Shaping a helical minibinder against XerD

This site on the recombinase domain of Neisseria meningitidis XerD poses a mixed chemical problem: a hydrophobic surface of leucine, valine and methionine lies beside a cluster of arginines and histidines. A binder has to cover the first while accommodating the charged and polar groups of the second.

Target sequence: NIPTLITEQQISRLLAAPDTDTPHGLRDKALLELMYATGLRVSEAVGLNFGNVDLDRGCITALGKGDKQRMVPMGQESAYWVGRYYTEARPALLKGRSCDALFVSQKKTGISRQLAWMIVKEYASQAGIGHISPHSLRHAFATHLVQHGLDLRVVQDMLGHADLNTTQIYTHVANVWLQGVVK

Starting binder, 69 residues: SEEDIRELERLQARLGELVLQYTEADIRAEGEDATEEDRREAERLLRAARRALRRVQAQIERIERAAQQ

The two are predicted to dock like this:
């Protein structure tokens, strides 16, 4: 299944479609924003627990292929919406019940892959975009990354930490030097 | 040097190409109709993308060392 190509304008319309004045809409907004910002596979996104999210540092810890963890930057925008969802919408959806999953359904459990697919398709229909899927969001993330200068930390996280030694080569100091000082 | 910077740009462009190819292959490999060939292609591209990333990292380190002399 080759994803439909989506423009950045179409992505903006999709992300704006949920009604953030409702608990379900705010959840859906946060889910879409997170998926676009991180490039996560659908299975990774729906499997997140809140313990995997560090809103202060703006990153998530995803459990990837082979049960390996990776830290993925989530960006300022998605962190804002996940924060709003967590404080304003999630309690209303759970109504005092306990659940570890970040994104919860009306059944008070984590949303399913199938529900996530339905969410993407429904908001695409509302935004007049036609057929798109969670794969379309992931492809759009990769396209955006390439078009806007290949943040190496993001690329490394996307490809999975093949070896923790590789992560150690990316010291904070080296990244600062690369960003502005290397001449 | 100017030469080192141009080489870094070349390596980054190649990495970008491989990131896109890998993403498309991985999406195919996760589909319900995925074949063993689809899975092998995604794995091949993942390894190629990781190698390209290491080359970019090594070039950055070379530039950084040269700048500190």
């Amino acid at each position: 299944n080759i994803p439909t190509l989506i423009t950045e304008q179409q992505i903006s319309r999709l992300l704006a479609a949920p009604d953030t004045d409702t608990p379900h809409g705010l959840r859906d907004k946060a889910l879409l924003e997170l998926m676009y910002a991180t490039g996560l596979r659908v299975s990774e996104a729906v499997g997140l627990n809140f313990g995997n999210v560090d809103l202060d540092r703006g990153c998530i810890t995803a459990l990837g292929k082979g049960d390996k963890q990776r830290m993925v930057p989530m960006g300022q925008e998605s962190a804002y919406w996940v924060g709003r969802y967590y404080t304003e919408a999630r309690p209303a959806l759970l109504k005092g019940r306990s659940c570890d999953a970040l994104f919860v359904s009306q059944k008070k459990t984590g949303i399913s892959r199938q529900l996530a697919w339905m969410i993407v398709k429904e908001y695409a229909s509302q935004a007049g975009i036609g057929h798109i899927s969670p794969h379309s969001l992931r492809h759009a993330f990769a396209t955006h990354l390439v078009q806007h200068g290949l943040d190496l930390r993001v690329v490394q996280d996307m490809l999975g930490h093949a070896d923790l030694n590789t992560t150690q080569i990316y010291t904070h100091v080296a990244n600062v030097w690369l960003q502005g000082v290397v001449k | 040097s100017e030469e080192d910077i141009r080489e870094l740009e070349r390596l980054q462009a190649r990495l970008g190409e491989l990131v896109l190819q890998y993403t498309e292959a991985d999406i195919r490999a996760e589909g319900e109709d995925a074949t063993e060939e689809d899975r092998r292609e995604a794995e091949r591209l993942l390894r190629a993308a990781r190698r390209a990333l290491r080359r970019v990292q090594a070039q950055i380190e070379r530039i950084e060392r040269a700048a500190q002399q």

Every structure and effect described here is computed rather than measured.

The binder begins with two helices against the target. Its Leu15, Val19, Leu20, Leu46 and Leu53 meet the hydrophobic surface, while its Asp26 and Glu30 form salt bridges with target Arg41 and Arg138. Each variant makes its swaps in the current lead, the best binder so far.

1. Q: What happens when Gln12 to Asn and Ile27 to Leu are combined in the first helix? A: Computed binding goes down sharply, and both swaps are dropped. Gln12 originally grazes target Leu150, and Ile27 rests against target Pro3 and His135. The variant has no reliable placement, so neither the shorter amide nor the shifted branch can be singled out.

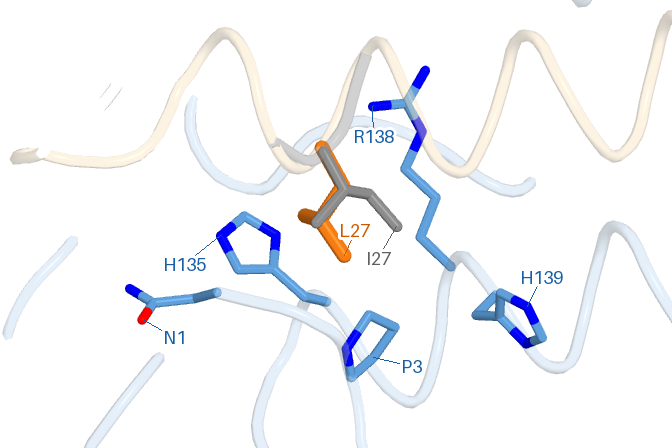
Ile27 to Leu, overlaid on the earlier pose near target Pro3 and His135, with the old side chain gray, the new one orange and target residues blue. In every panel, a dashed line is a polar contact in that particular model; some don't hold up in repeat predictions, and the text doesn't count them.

2. Q: And Gln12 to Phe on its own? A: This swap is predicted to destabilize the complex greatly. The light contact with target Leu150 gives way to an uncertain binding position. A rigid ring may fit poorly here despite its hydrophobic neighbors, and the starting design stays.

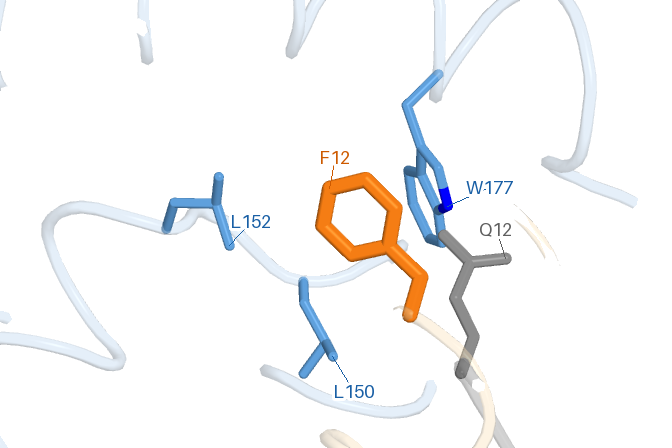
Gln12 to Phe beside target Leu150, Leu152 and Trp177.

3. Q: What does Asp33 to Gly do in the connecting loop? A: It is predicted to be neutral and is not kept. Neither residue holds a target contact, although the binder shifts and its Gln12 comes to lie against target Trp177.

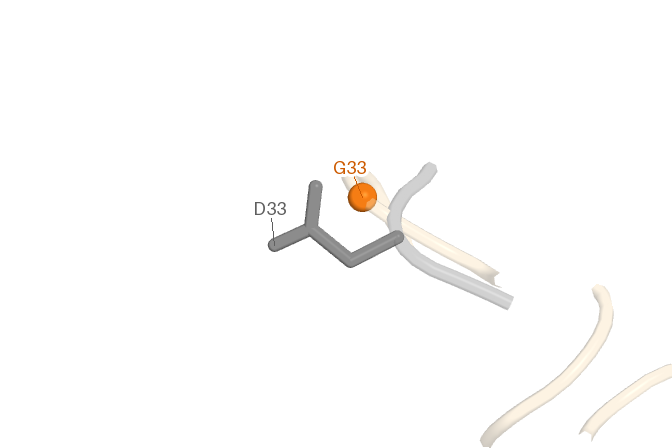
Asp33 to Gly, with no target residue close enough to show.

4. Q: How does Asp26 to Gln in the first helix fare alongside Ile60 to Leu in the second? A: The pair is computed to be strongly unfavorable. In the current lead, Asp26 bridges target Arg41 and Arg138, and Ile60 meets target Leu178. The variant cannot be placed with confidence and is discarded. Lost charge is a plausible cause, but the swaps are not separated.

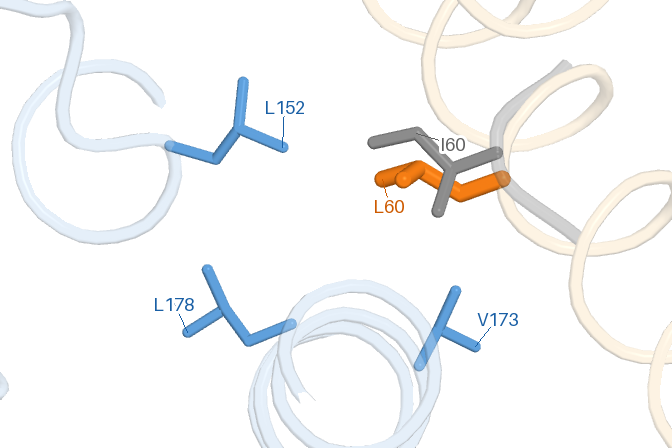
Ile60 to Leu among target Leu152, Val173 and Leu178.

5. Q: What follows from Gly31 to Met in the loop? A: Computed binding goes up, making this the current lead. Glycine has no lasting target contact, whereas methionine brushes target Asn1 and His135. Binder Asp26 also settles against target Arg138, so the benefit may be partly indirect.

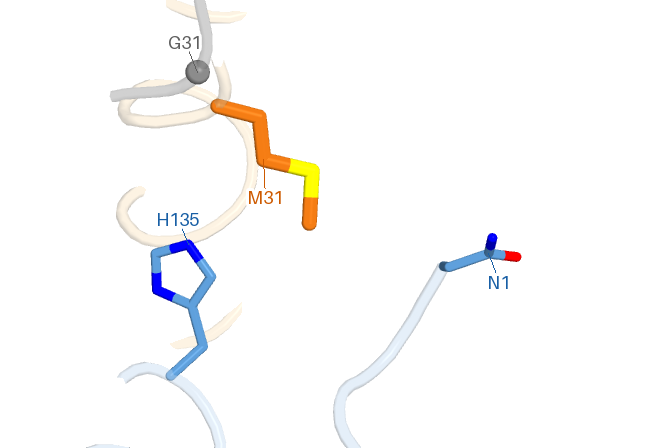
Gly31 to Met near target Asn1 and His135.

6. Q: What about Glu7 to Arg in the first helix with Gln57 to Leu in the second? A: Together they are predicted to stabilize the complex, and both carry forward. Position 7 makes no steady contact either way. Gln57 lightly touches target Gln156 and Tyr170, while Leu57 skims Leu152, Thr166 and Tyr170. Added hydrophobicity or the altered charge could be responsible.

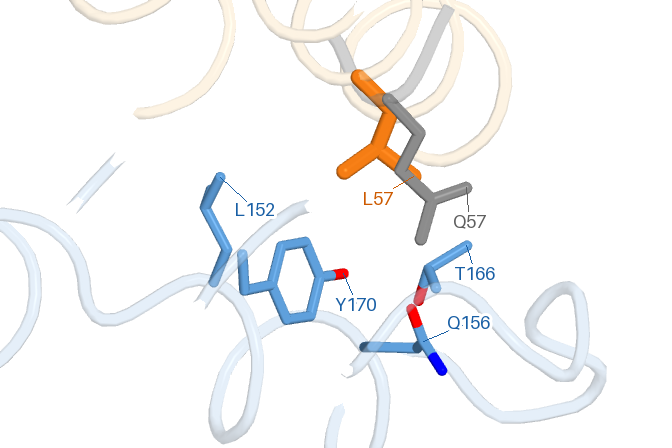
Gln57 to Leu with target Leu152, Gln156, Thr166 and Tyr170.

7. Q: Does enlarging that residue, Leu57 to Phe, matter? A: Computed binding is essentially unchanged, so leucine stays. The ring replaces glancing contacts with fuller packing against target Leu152 and Leu164, and binder Ile27 reaches target His139. These additions bring no evident advantage.

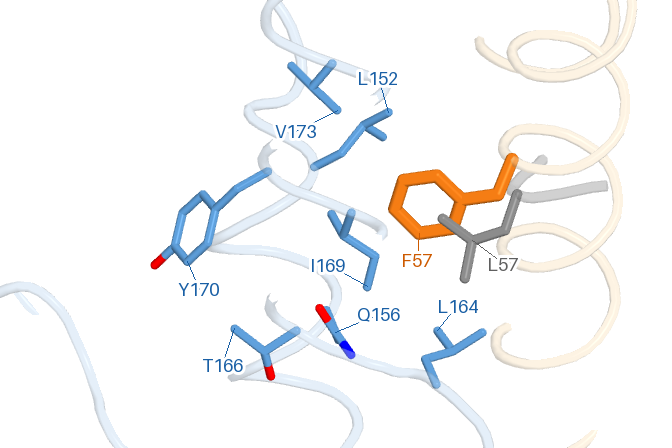
Leu57 to Phe amid target residues including Leu152, Leu164 and Tyr170.

8. Q: What is the effect of Arg54 to Ser in the second helix? A: The swap is predicted to be neutral and is left behind. Serine gives up a marginal contact with target Asp163, while binder Ile27 gains one with target His139. The arginine apparently contributes little in this design.

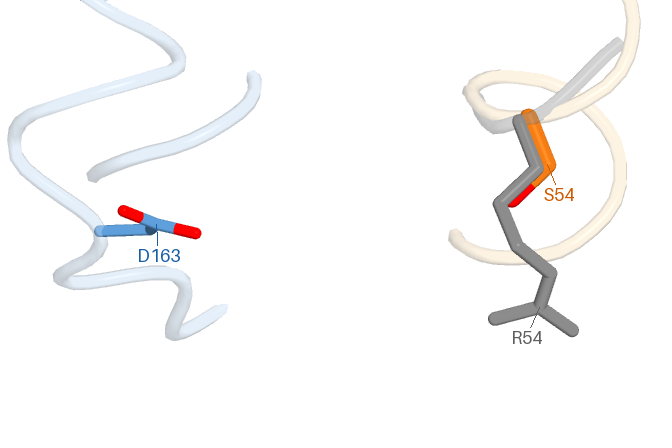
Arg54 to Ser near target Asp163.

9. Q: How does the first helix take Asp26 to Leu? A: This is predicted to be highly deleterious, and aspartate stays. Leucine cannot reproduce the salt bridges to target Arg41 and Arg138, and no dependable pose emerges. Those arginines probably need a negative partner.

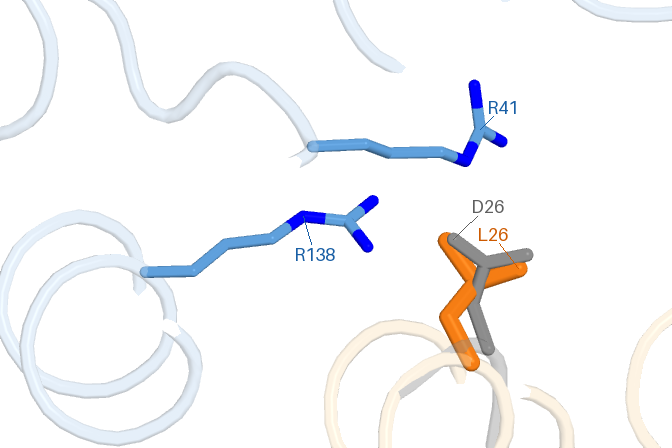
Asp26 to Leu, overlaid on the earlier pose beside target Arg41 and Arg138.

10. Q: And Asp26 to Glu? A: Computed binding goes down steeply, leaving the current lead in place. Glutamate keeps the charge but adds a methylene, and the binder's placement becomes uncertain. Taken with the other swaps here, this suggests that pairing with target Arg41 and Arg138 depends on reach as well as charge.

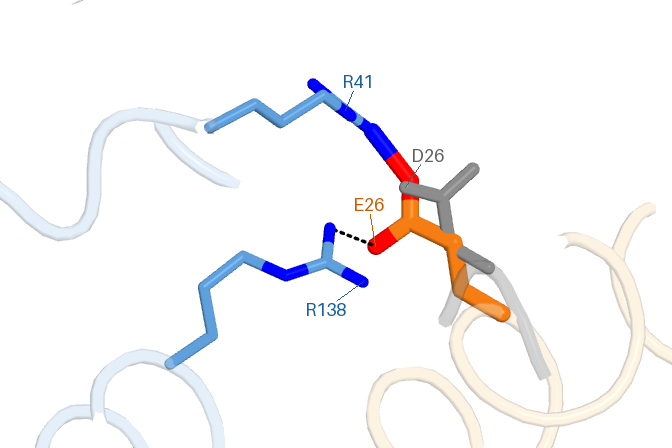
Asp26 to Glu with target Arg41 and Arg138.

11. Q: What comes of Glu43 to Leu in the second helix? A: Computed binding holds level, and the swap is not adopted. Neither side chain engages the target steadily, which may explain why this acid is replaceable.

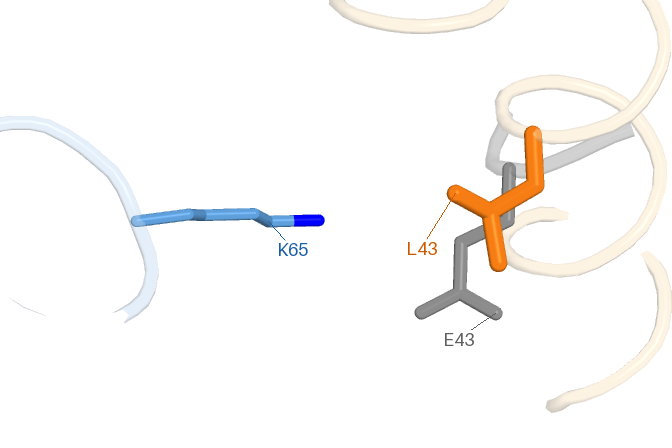
Glu43 to Leu near target Lys65.

12. Q: What does Glu30 to Ser do at the end of the first helix? A: It is predicted to destabilize the complex severely and is rejected. In the current lead, Glu30 lies against target Arg41 and His135 and hydrogen bonds to the Ser43 backbone. The variant has no trustworthy pose, perhaps because serine lacks both the length and the charge for this basic patch.

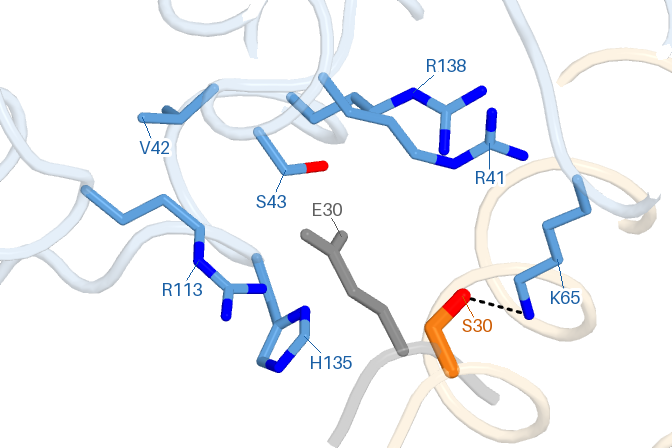
Glu30 to Ser among target residues including Arg41, Ser43, His135 and Arg138.

13. Q: How does Ile63 to Trp fare late in the second helix? A: It is computed to be unfavorable, so isoleucine remains. Ile63 sits against target Trp177, and tryptophan keeps that partner while adding Val173 and Val176. The broader contact does not explain the decline, though the bulky ring may fit awkwardly.

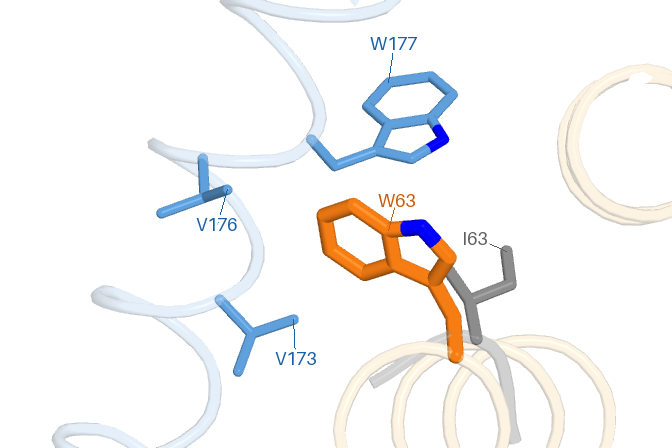
Ile63 to Trp beside target Val173, Val176 and Trp177.

14. Q: Does Leu20 to Ile in the first helix make a difference? A: The predicted effect is neutral, and leucine is retained. Both isomers cover target Ala142 and Val146. Isoleucine adds target Thr143, and binder Met31 closes onto target Asn1. This hydrophobic spot seems to accept either branching pattern.

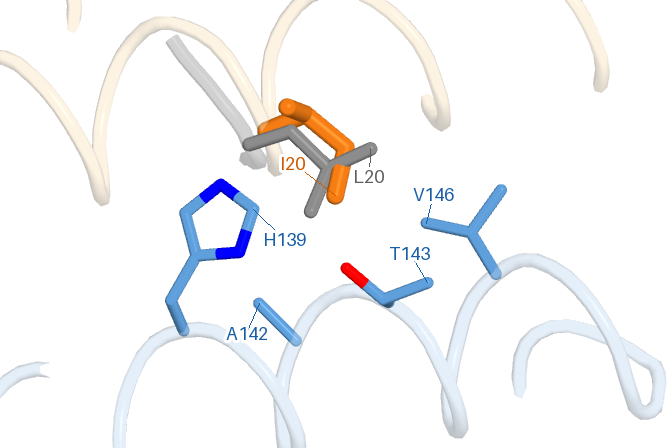
Leu20 to Ile facing target His139, Ala142, Thr143 and Val146.

15. Q: What happens with Gln12 to Arg in the first helix? A: The swap is predicted to be beneficial and joins the current lead. Where glutamine only grazes target Leu150, arginine lies against Trp177 and Val181. Binder Ile63 also gains target Val173, and binder Glu64 hydrogen bonds to the target's His172 backbone. A long, flexible cation may suit the tryptophan ring in a way that asparagine and phenylalanine cannot.

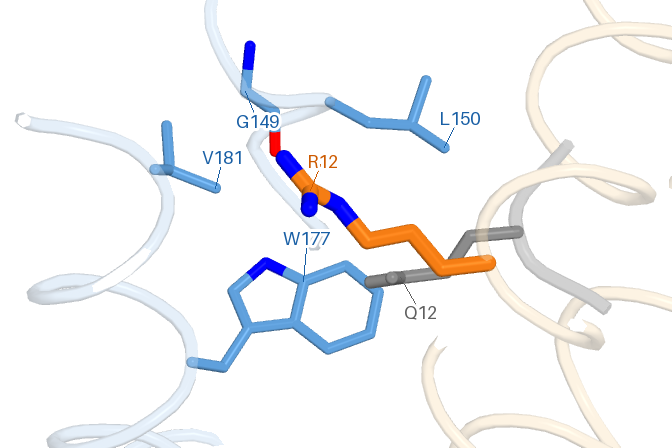
Gln12 to Arg with target Leu150, Trp177 and Val181.

16. Q: What about Glu37 to Ala, early in the second helix? A: Computed binding stays about the same, and the swap is set aside. Neither residue has a regular target partner. Elsewhere, binder Arg12 loses target Val181 and binder Arg50 loses its bond to the target's Gly160 backbone, at no apparent cost.

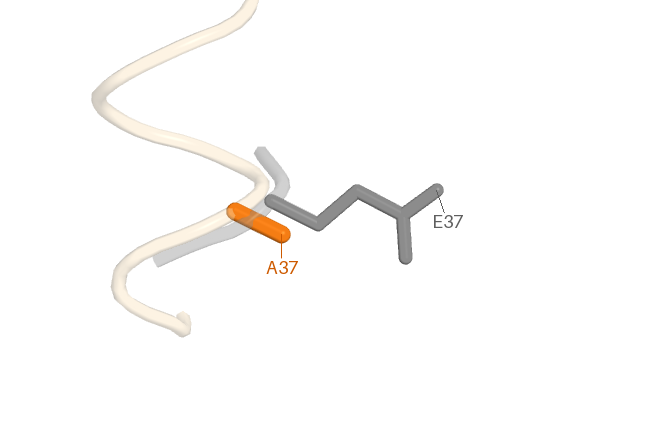
Glu37 to Ala, with no target residue within drawing range.

17. Q: How do Leu20 to Ile and Glu37 to Ala behave together? A: The combination is predicted to be neutral and is not kept. Position 20, here touching only target Ala142, adds Val146, while position 37 remains unengaged. Binder Arg54, Leu57 and Glu64 lose contacts with target His161, Leu164 and His172, respectively.

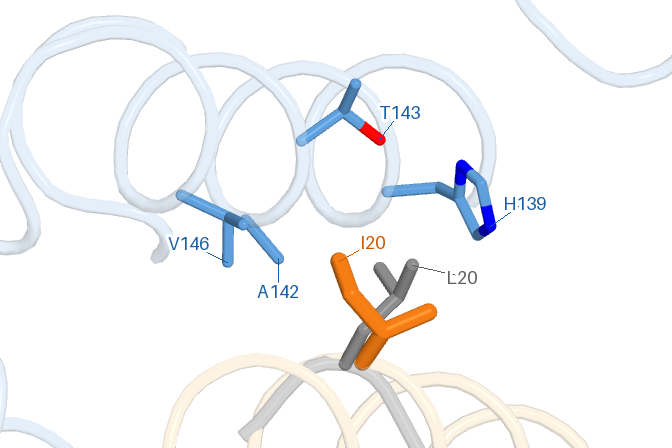
Leu20 to Ile in the paired variant, near target Ala142 and Val146.

18. Q: What do Asp4 to Ala and Gln68 to Arg do near the binder's ends? A: Computed binding hardly moves, and the current lead stands. Neither position contacts the target consistently, before or after. Hydrogen bonds from binder Arg54 to target His161 and from binder Glu64 to the target's His172 backbone disappear, suggesting that they are dispensable.

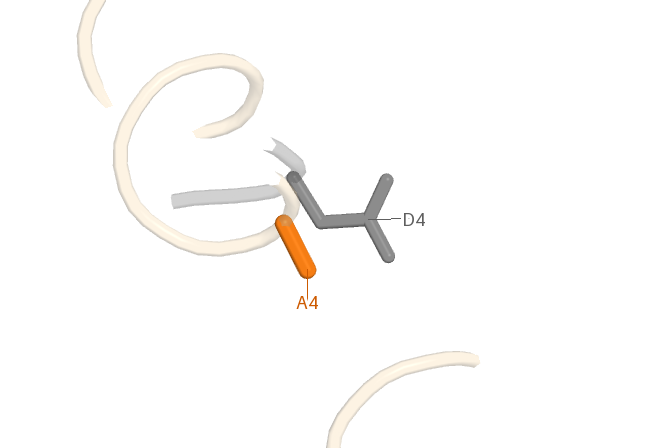
Asp4 to Ala, with no target residue near enough to appear.

The best design is variant 15, which carries Glu7 to Arg, Gln12 to Arg, Gly31 to Met and Gln57 to Leu. Its computed binding is far better than that of the start, and its interface is predicted with moderate confidence.

Final binder: SEEDIRRLERLRARLGELVLQYTEADIRAEMEDATEEDRREAERLLRAARRALRRVLAQIERIERAAQQ

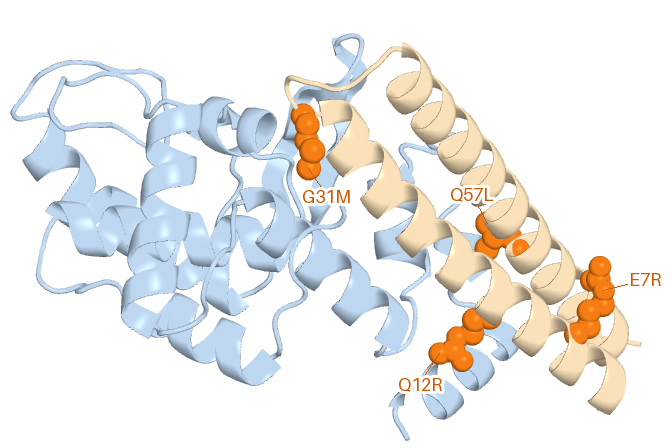
The whole final complex, with the target pale blue, the binder pale orange and side chains that differ from the start as orange spheres.

At the target's basic patch, the predictions favor acids of particular lengths. Binder Asp26 pairs with target Arg41, Lys65 and Arg138, and even glutamate is a poor substitute, while binder Glu30 is much preferred to serine. Across the hydrophobic surface, binder Leu15, Val19, Leu20, Leu46 and Leu53 supply aliphatic cover for target Ala142, Val146, Leu150, Val155, Met158 and Leu159. Of these binder positions only 20 is varied, and it accepts leucine or isoleucine.

Around that core, the predictions favor binder Arg12 against target Trp177, methionine at loop position 31, and Arg7 with Leu57 as a pair. They argue against replacing Asp26, trimming Glu30 to serine, or placing phenylalanine at 12 or tryptophan at 63. Extra contact alone is a poor guide to computed binding at this site.